Researcher: The target is a DUF1349 domain-containing protein from Streptomyces.

Target sequence: MHEIHSVFEPLAGRSVWDVQVPGFVDRDEAVPRFMPLAATVYLALGEGYFRLDSVGNYGQLAMSLVTETEPPPALQGEDEEFTLASCGDSFFADSYSEYRITRIRYALNNESVPGGGTVRCAEFEFENRFVVFADPMYHFGIRLQGVGAYDRWVKDSRDESAAFGPTREGIWVPAKTT

Starting minibinder sequence: MNRDELLEISQESIKQAKIAVKDAKANPSPDNLDYAEMAKFELKALYKAAKKIPDEELDEAADELKKLIDALKPLL

Predicted starting complex, target first:
Amino acid sequence: MHEIHSVFEPLAGRSVWDVQVPGFVDRDEAVPRFMPLAATVYLALGEGYFRLDSVGNYGQLAMSLVTETEPPPALQGEDEEFTLASCGDSFFADSYSEYRITRIRYALNNESVPGGGTVRCAEFEFENRFVVFADPMYHFGIRLQGVGAYDRWVKDSRDESAAFGPTREGIWVPAKTT
Amino acid sequence: MNRDELLEISQESIKQAKIAVKDAKANPSPDNLDYAEMAKFELKALYKAAKKIPDEELDEAADELKKLIDALKPLL
């Protein structure tokens, strides 16, 4: 079954230079603080973005290619200080470099709709073995982790199997470019 | 976001934030505290949005959002 692969195929040959999290600056306290609203996360491409959304009741990662970022629903209008935080330094050695995606591993459960672009969680592997693991487990945000987190998630996913059915894994590897 | 959409999102987030408070109080594990902190961020954004629109149901939602934000602060 390769229904979700149509979502990944446009990424073949493309590079990611940053991971960006929407949010706002909260000035209610003495020191202003960035408040992430990570129900959406963006992988920044040379042109456009690969957008990740947490959807459903904690359970699914929706993915799409988009041309631009947009404010989260709670910040739309002329909301004060929508901004994007750069998190690339947490995952890549050099935030000024670009890294091609070399592999995507993903997990599905009974709630996943791979033909509609959703999976339970996904690991993006890049050149030089850099990794971003996206887990939409939280209603309030996507948890981003690095190397080893997907494998640990799979080991621990037995707690979900009772509620959401067995976990099924898949792998996408970019096709050779022309 | 219009009044009806904001109310719907706020009511769902209130429901989920009550779970976050309960779980963090019963078991303050790193996962439960992370969940509670993310809840607080979203509730604050929704509270600000709800206060911009004069509406009785949004005022009620805003009161509940603030109550939950205040309940989450000491856990974090």

Modeller: All structures and binding outcomes here are computed predictions, not measurements.

Researcher: If we swap p.Gln16Val and p.Ala39Ile into the binder, does it hold the target any differently?

Modeller: Yes, its predicted hold weakens. In the starting design, binder Gln16 in helix 1 and Ala39 in helix 2 both rest against target Phe140, and Gln16 also meets target His139. The variant has no reliable pose. Branched side chains may fit poorly here, but neither mutation is isolated. The starting design remains the current lead.

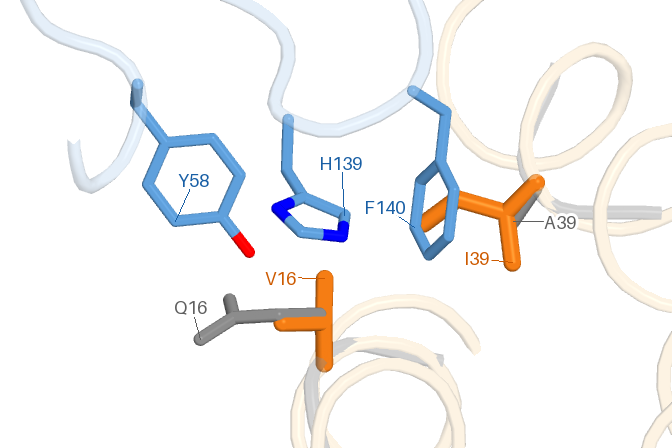
Binder p.Gln16Val and p.Ala39Ile overlaid on the starting pose, with old side chains gray, new ones orange, and target Tyr58, His139 and Phe140 blue. Each close-up shows one of several predicted models, with close polar atoms joined by dashes; only those that persist from model to model count as bonds in the text.

Researcher: Is the p.Gln16Met variant a poorer binder than the current lead?

Modeller: No, it is predicted to be equivalent. Methionine, unbranched like glutamine near the backbone, keeps the packing against target His139 and Phe140, so the amide seems dispensable. Binder Lys48 adds a salt bridge to target Asp28, but the mutation is not kept.

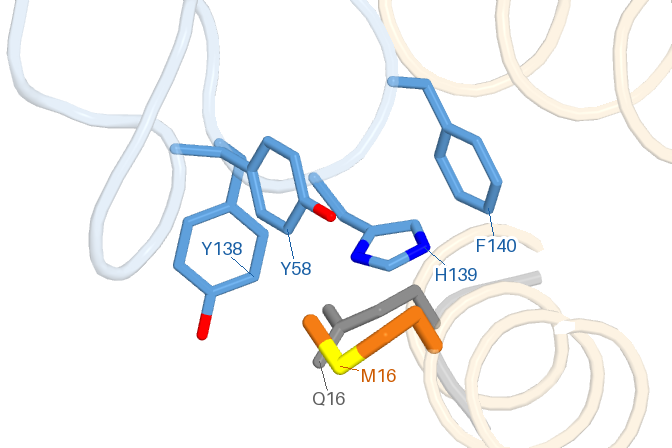
Binder p.Gln16Met beside target Tyr138, His139 and Phe140.

Researcher: How do p.Gln16Glu and p.Tyr35Ile together affect binding?

Modeller: The variant is expected to underperform the current lead. Binder Tyr35 in helix 2 originally lies against target Tyr138 and Phe140, sharing that loop with binder Gln16. The variant cannot be placed confidently, so either the added charge or the lost ring could matter.

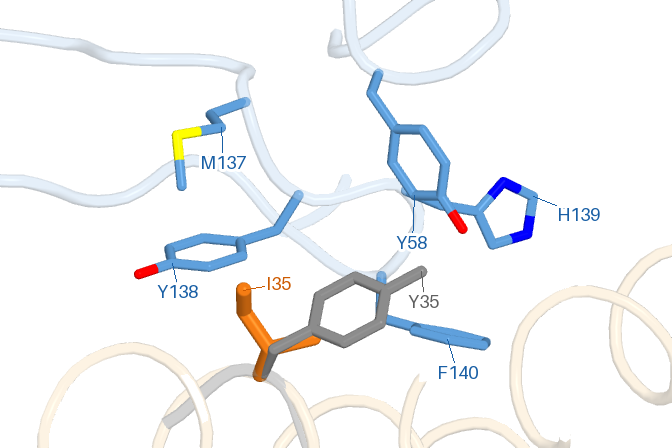
Binder p.Tyr35Ile overlaid on the earlier pose, near target Tyr138 and Phe140.

Researcher: Would one anticipate weaker binding from p.Tyr35Leu?

Modeller: No, comparable binding is predicted, and the current lead stays. Leucine still meets target Phe140 while trading target Tyr138 for Met137, suggesting that a suitably shaped hydrophobic side chain can replace the ring.

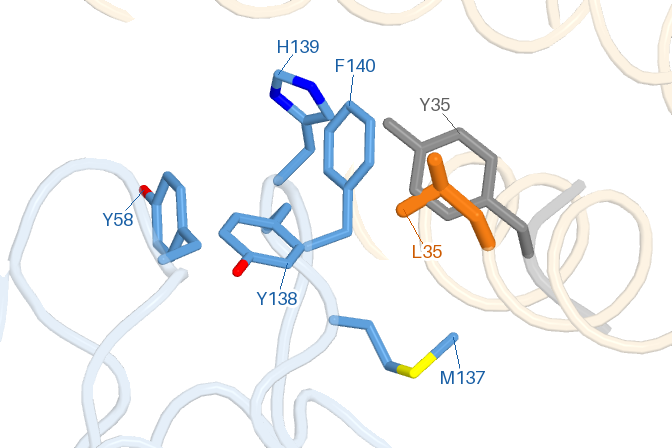
Binder p.Tyr35Leu with target Met137, Tyr138 and Phe140.

Researcher: Is p.Ala45Leu a gain or a loss?

Modeller: Seemingly a loss, as modelled. Binder Ala45 in helix 2 tucks against target Phe24 and Leu37. No dependable pose emerges with leucine, which may be too large for this hydrophobic spot.

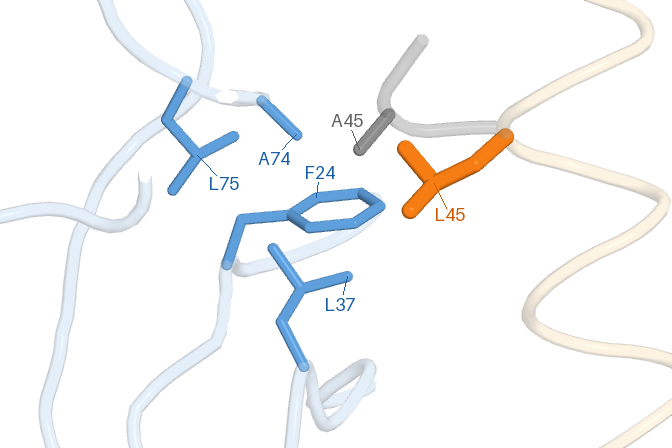
Binder p.Ala45Leu near target Phe24 and Leu37.

Researcher: With p.Ile9Tyr and p.Ala39Ile, does the binder hold on any differently?

Modeller: Yes, it is predicted to hold less well. Binder Ile9 in helix 1 only grazes target Pro73, and the variant's contacts are uncertain. Both variants carrying Ile39 fare worse, which suggests crowding at target Phe140 without proving it.

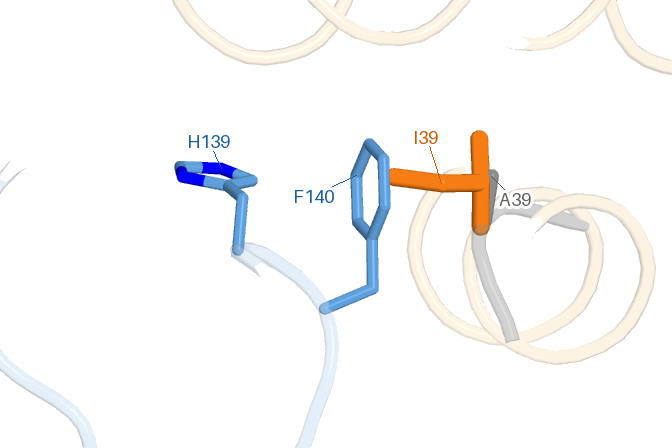
Binder p.Ala39Ile overlaid on the earlier pose, beside target His139 and Phe140.

Researcher: Does p.Met1Thr make a poorer binder?

Modeller: No, an equivalent one by prediction, and it is not kept. Threonine gives up the terminal methionine's contact with target Pro73, but binder Ile9 settles against that proline, perhaps compensating. Binder Lys44 also leaves target Phe24.

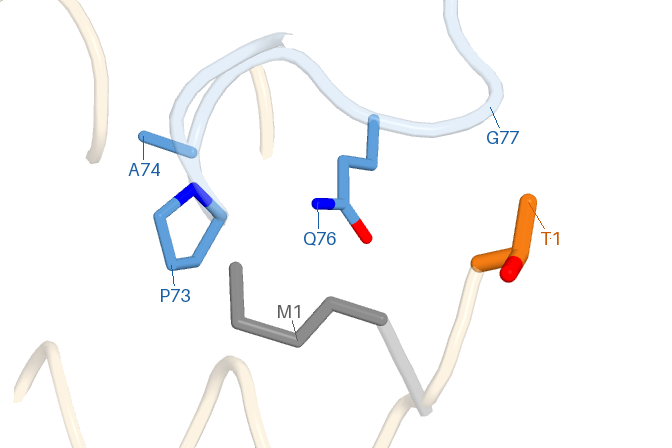
Binder p.Met1Thr near target Pro73 and Ala74.

Researcher: Evaluate p.Ile9Glu with p.Lys40His.

Modeller: This variant is predicted to outperform the current lead and replaces it. Binder Glu9 brushes target Tyr58 and His139 instead of Pro73. In helix 2, binder His40 skims target Met35, whereas lysine had no consistent partner. Elsewhere, binder Met1, Asp34 and Lys44 gain packing against target Ala74, Arg143 and Met35, respectively, while other packing disappears. These shifts don't clearly explain the gain or credit either mutation.

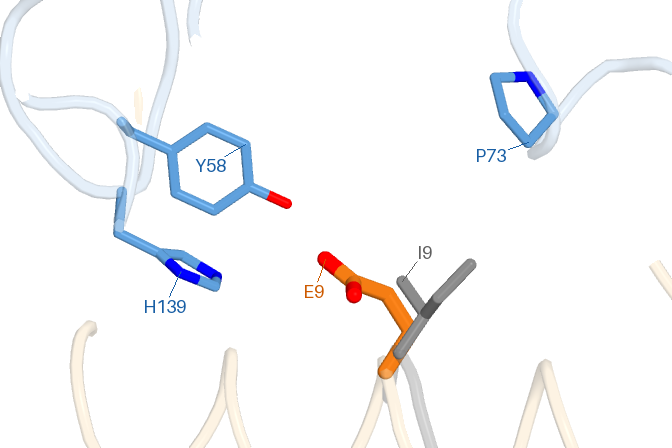
Binder p.Ile9Glu with target Tyr58, Pro73 and His139.

Researcher: Would one expect the p.Asp31Pro variant to bind less well?

Modeller: Yes, far weaker binding is predicted. Binder Asp31, early in helix 2, forms a salt bridge with target Arg143, while the variant finds no convincing pose. Beyond removing the charge, a proline directly after binder Pro30 may distort the start of the helix.

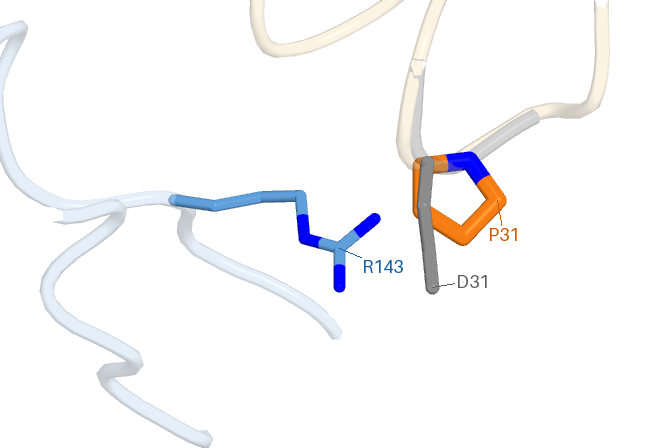
Binder p.Asp31Pro overlaid on the earlier pose, near target Arg143.

Researcher: Is p.Phe41Met with p.Lys44Asp a gain or a loss?

Modeller: A large predicted loss. In helix 2, binder Phe41 covers target Met35 and Pro36, and binder Lys44 forms salt bridges with target Asp26 and Asp28. Those acids would plausibly repel aspartate, but the variant's pose is unresolved and either mutation could contribute.

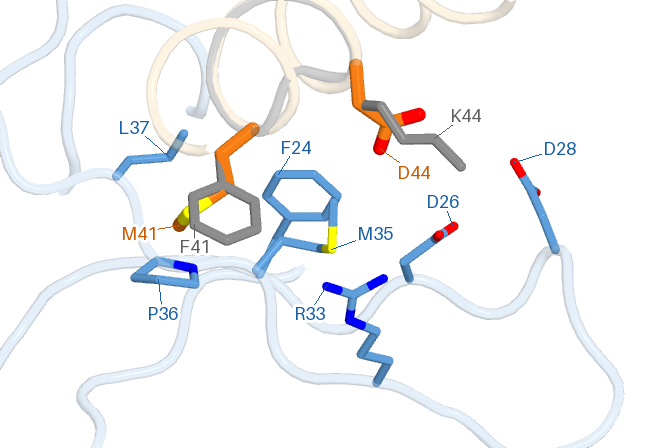
Binder p.Phe41Met and p.Lys44Asp overlaid on the earlier pose, with target Asp26, Asp28, Met35 and Pro36.

Researcher: If we swap in p.Phe41Asn, does the hold change?

Modeller: Yes, the modelled hold improves, and this becomes the current lead. Asparagine stays against target Met35 and hydrogen-bonds to the backbone of target Pro36, so a small amide may suit this strand better than a ring. Binder Ser13 also gains packing against target Phe140, and binder Tyr35 a hydrogen bond to the backbone of target His139.

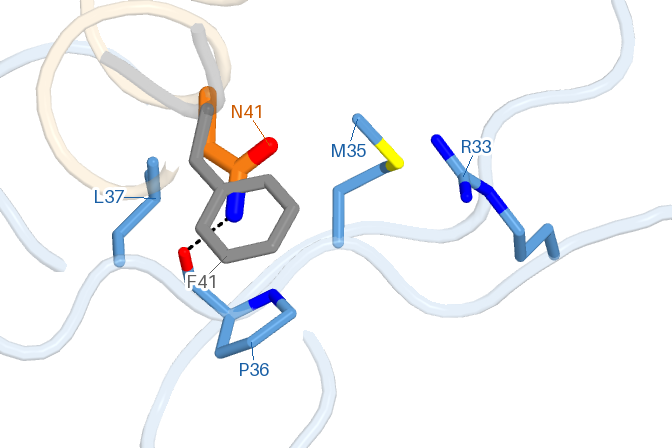
Binder p.Phe41Asn beside target Met35 and Pro36.

Researcher: Is the p.Lys52His variant a poorer binder?

Modeller: No, its computed binding is equivalent, and lysine stays. Binder Lys52, late in helix 2, forms a salt bridge with target Glu80, whereas histidine scarcely reaches target Glu78 and Glu80. That bridge apparently contributes little.

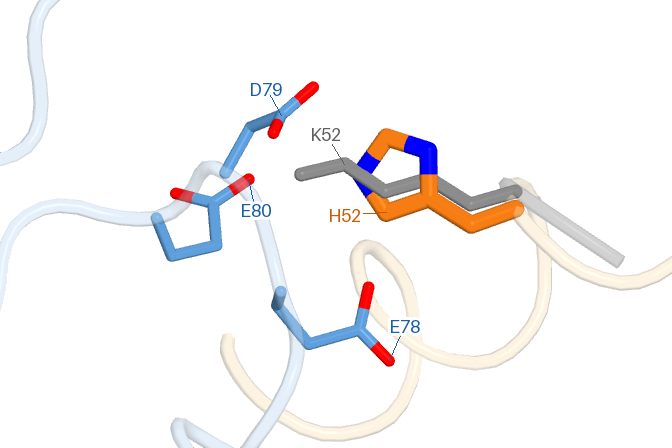
Binder p.Lys52His near target Glu78, Asp79 and Glu80.

Researcher: How does p.Ser13Val compare with the current lead?

Modeller: It is expected to underperform. Binder Ser13 in helix 1 hydrogen-bonds to target His139 and touches target Phe140. Valine keeps only the packing, and binder Tyr35 loses its backbone hydrogen bond too. The small hydroxyl probably helps seat this target loop.

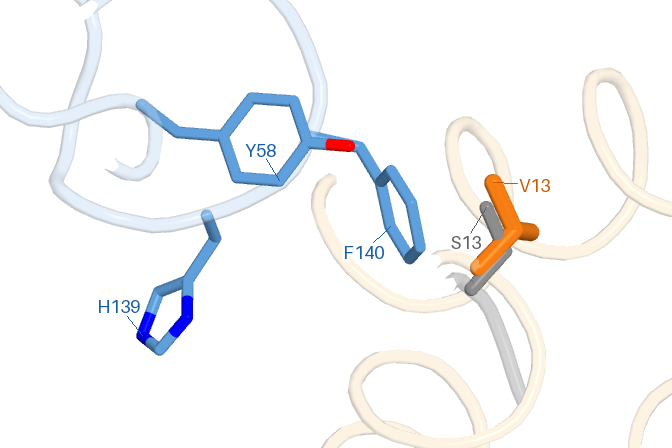
Binder p.Ser13Val beside target His139 and Phe140.

Researcher: Would one anticipate weaker binding from p.Glu9Lys with p.Glu12Pro?

Modeller: Yes, weaker binding is predicted. Binder Lys9 gains a hydrogen bond to target Tyr58, but binder Pro12 hardly meets target His139, where glutamate had packed. Binder Ser13 and Tyr35 also lose contacts with that loop. Proline may disturb helix 1, though its effect is not isolated.

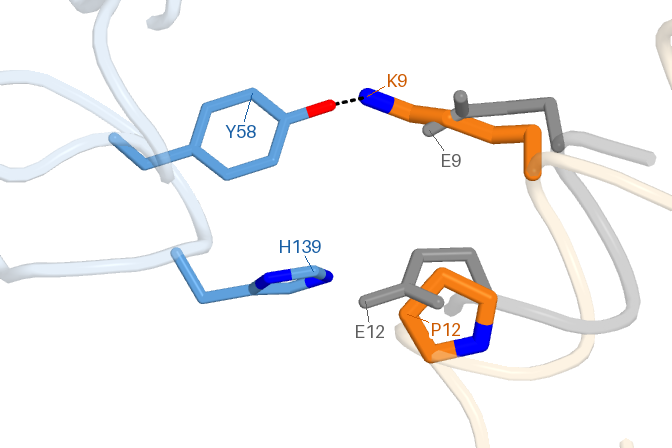
Binder p.Glu9Lys and p.Glu12Pro with target Tyr58 and His139.

Researcher: Is p.Asp31Lys a gain or a loss?

Modeller: A predicted gain, and it joins the current lead. Binder position 31 exchanges its salt bridge with target Arg143 for packing against target Met137, plausibly through lysine's long hydrocarbon stem. Binder Asp34 still pairs with that arginine, which may make Asp31 expendable.

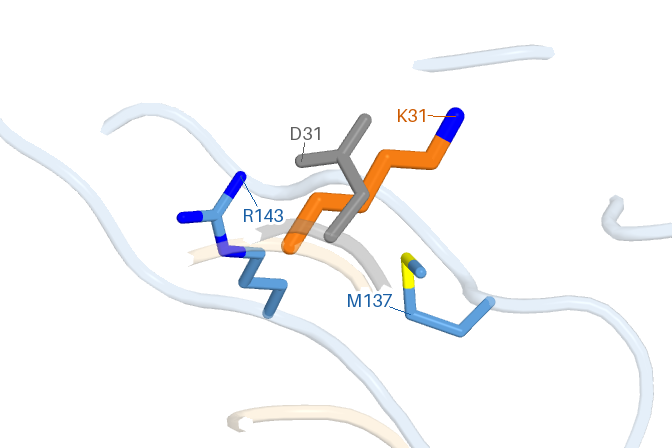
Binder p.Asp31Lys near target Met137 and Arg143.

Researcher: Does p.Gln16Glu alone change the binder's hold?

Modeller: Not really; the prediction is about the same, so glutamine stays. Both side chains lie against target Tyr138, His139 and Phe140, and new hydrogen bonds from binder Glu12 and Tyr35 to target Tyr138 bring no clear benefit. This casts suspicion on p.Tyr35Ile in the earlier pair, although the surrounding sequence now differs.

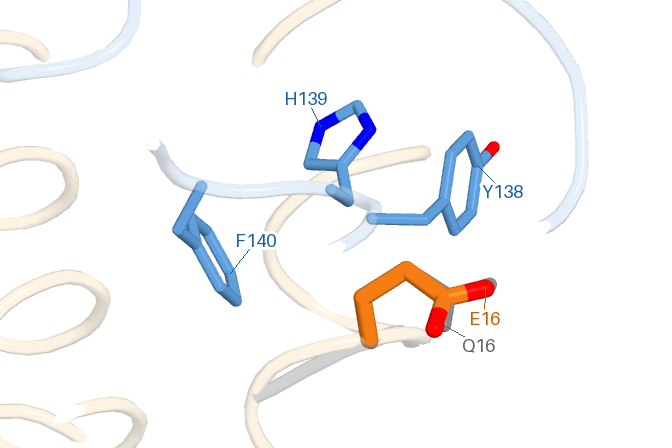
Binder p.Gln16Glu beside target Tyr138, His139 and Phe140.

Researcher: Is the variant with p.Pro30Glu and p.Asn41Ile a poorer binder?

Modeller: Yes, it is predicted to be far poorer. Binder Glu30 forms a salt bridge with target Arg143, which proline only grazed. Binder Ile41 contacts target Phe24, Met35, Pro36 and Leu37 but lacks asparagine's hydrogen bond, while binder Ala17 and Leu43 leave target Phe140. The added contacts may come at the cost of overall fit, with neither mutation singled out.

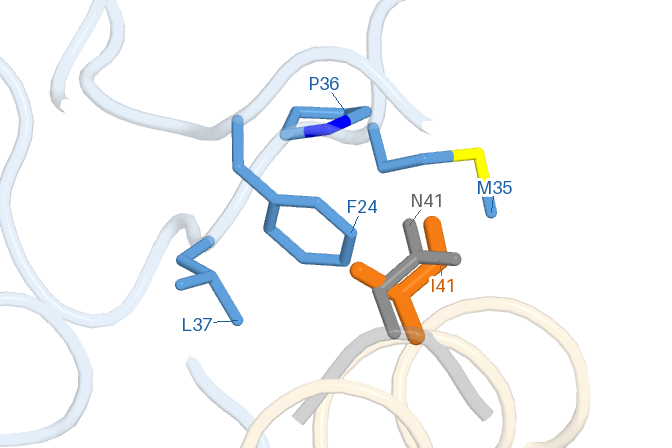
Binder p.Asn41Ile with target Phe24, Met35, Pro36 and Leu37.

Researcher: Which design ranks best overall?

Modeller: The one carrying p.Ile9Glu, p.Asp31Lys, p.Lys40His and p.Phe41Asn. It is predicted to bind far better than the starting design, with a confidently modelled interface.

Its sequence: MNRDELLEESQESIKQAKIAVKDAKANPSPKNLDYAEMAHNELKALYKAAKKIPDEELDEAADELKKLIDALKPLL

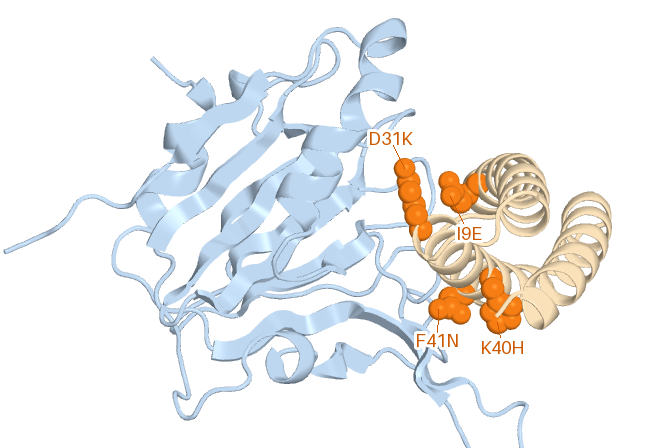
The whole final complex, target pale blue and binder pale orange, with side chains that differ from the start as orange spheres.

Researcher: What does this target want from a binder?

Modeller: The predictions favor a close fit around target Phe140 and its loop, supplied by binder positions 13, 16, 17, 35, 38, 39, 42 and 43. On the binder, they favor a small hydroxyl at 13 and probably a small residue at 39. Position 16 accepts glutamine, methionine or glutamate, and 35 accepts tyrosine or, in the starting design, leucine.

Along helix 2, they favor binder Lys31 against target Met137, a small amide at 41 bonding to the backbone of target Pro36, and alanine at 45 against target Phe24 and Leu37. Binder Asp34 pairs with target Arg143, and binder Lys44 and Lys48 meet the target's acidic patch at Asp26 and Asp28, though no variant isolates these bridges. Binder positions 1 and 52 appear more forgiving.

The predictions disfavor valine at binder position 13, proline at 31 and leucine at 45. Paired mutations also argue, less directly, against proline at 12, an acid at 44 and isoleucine at 35, 39 or 41. Extra contacts alone do not ensure better predicted binding.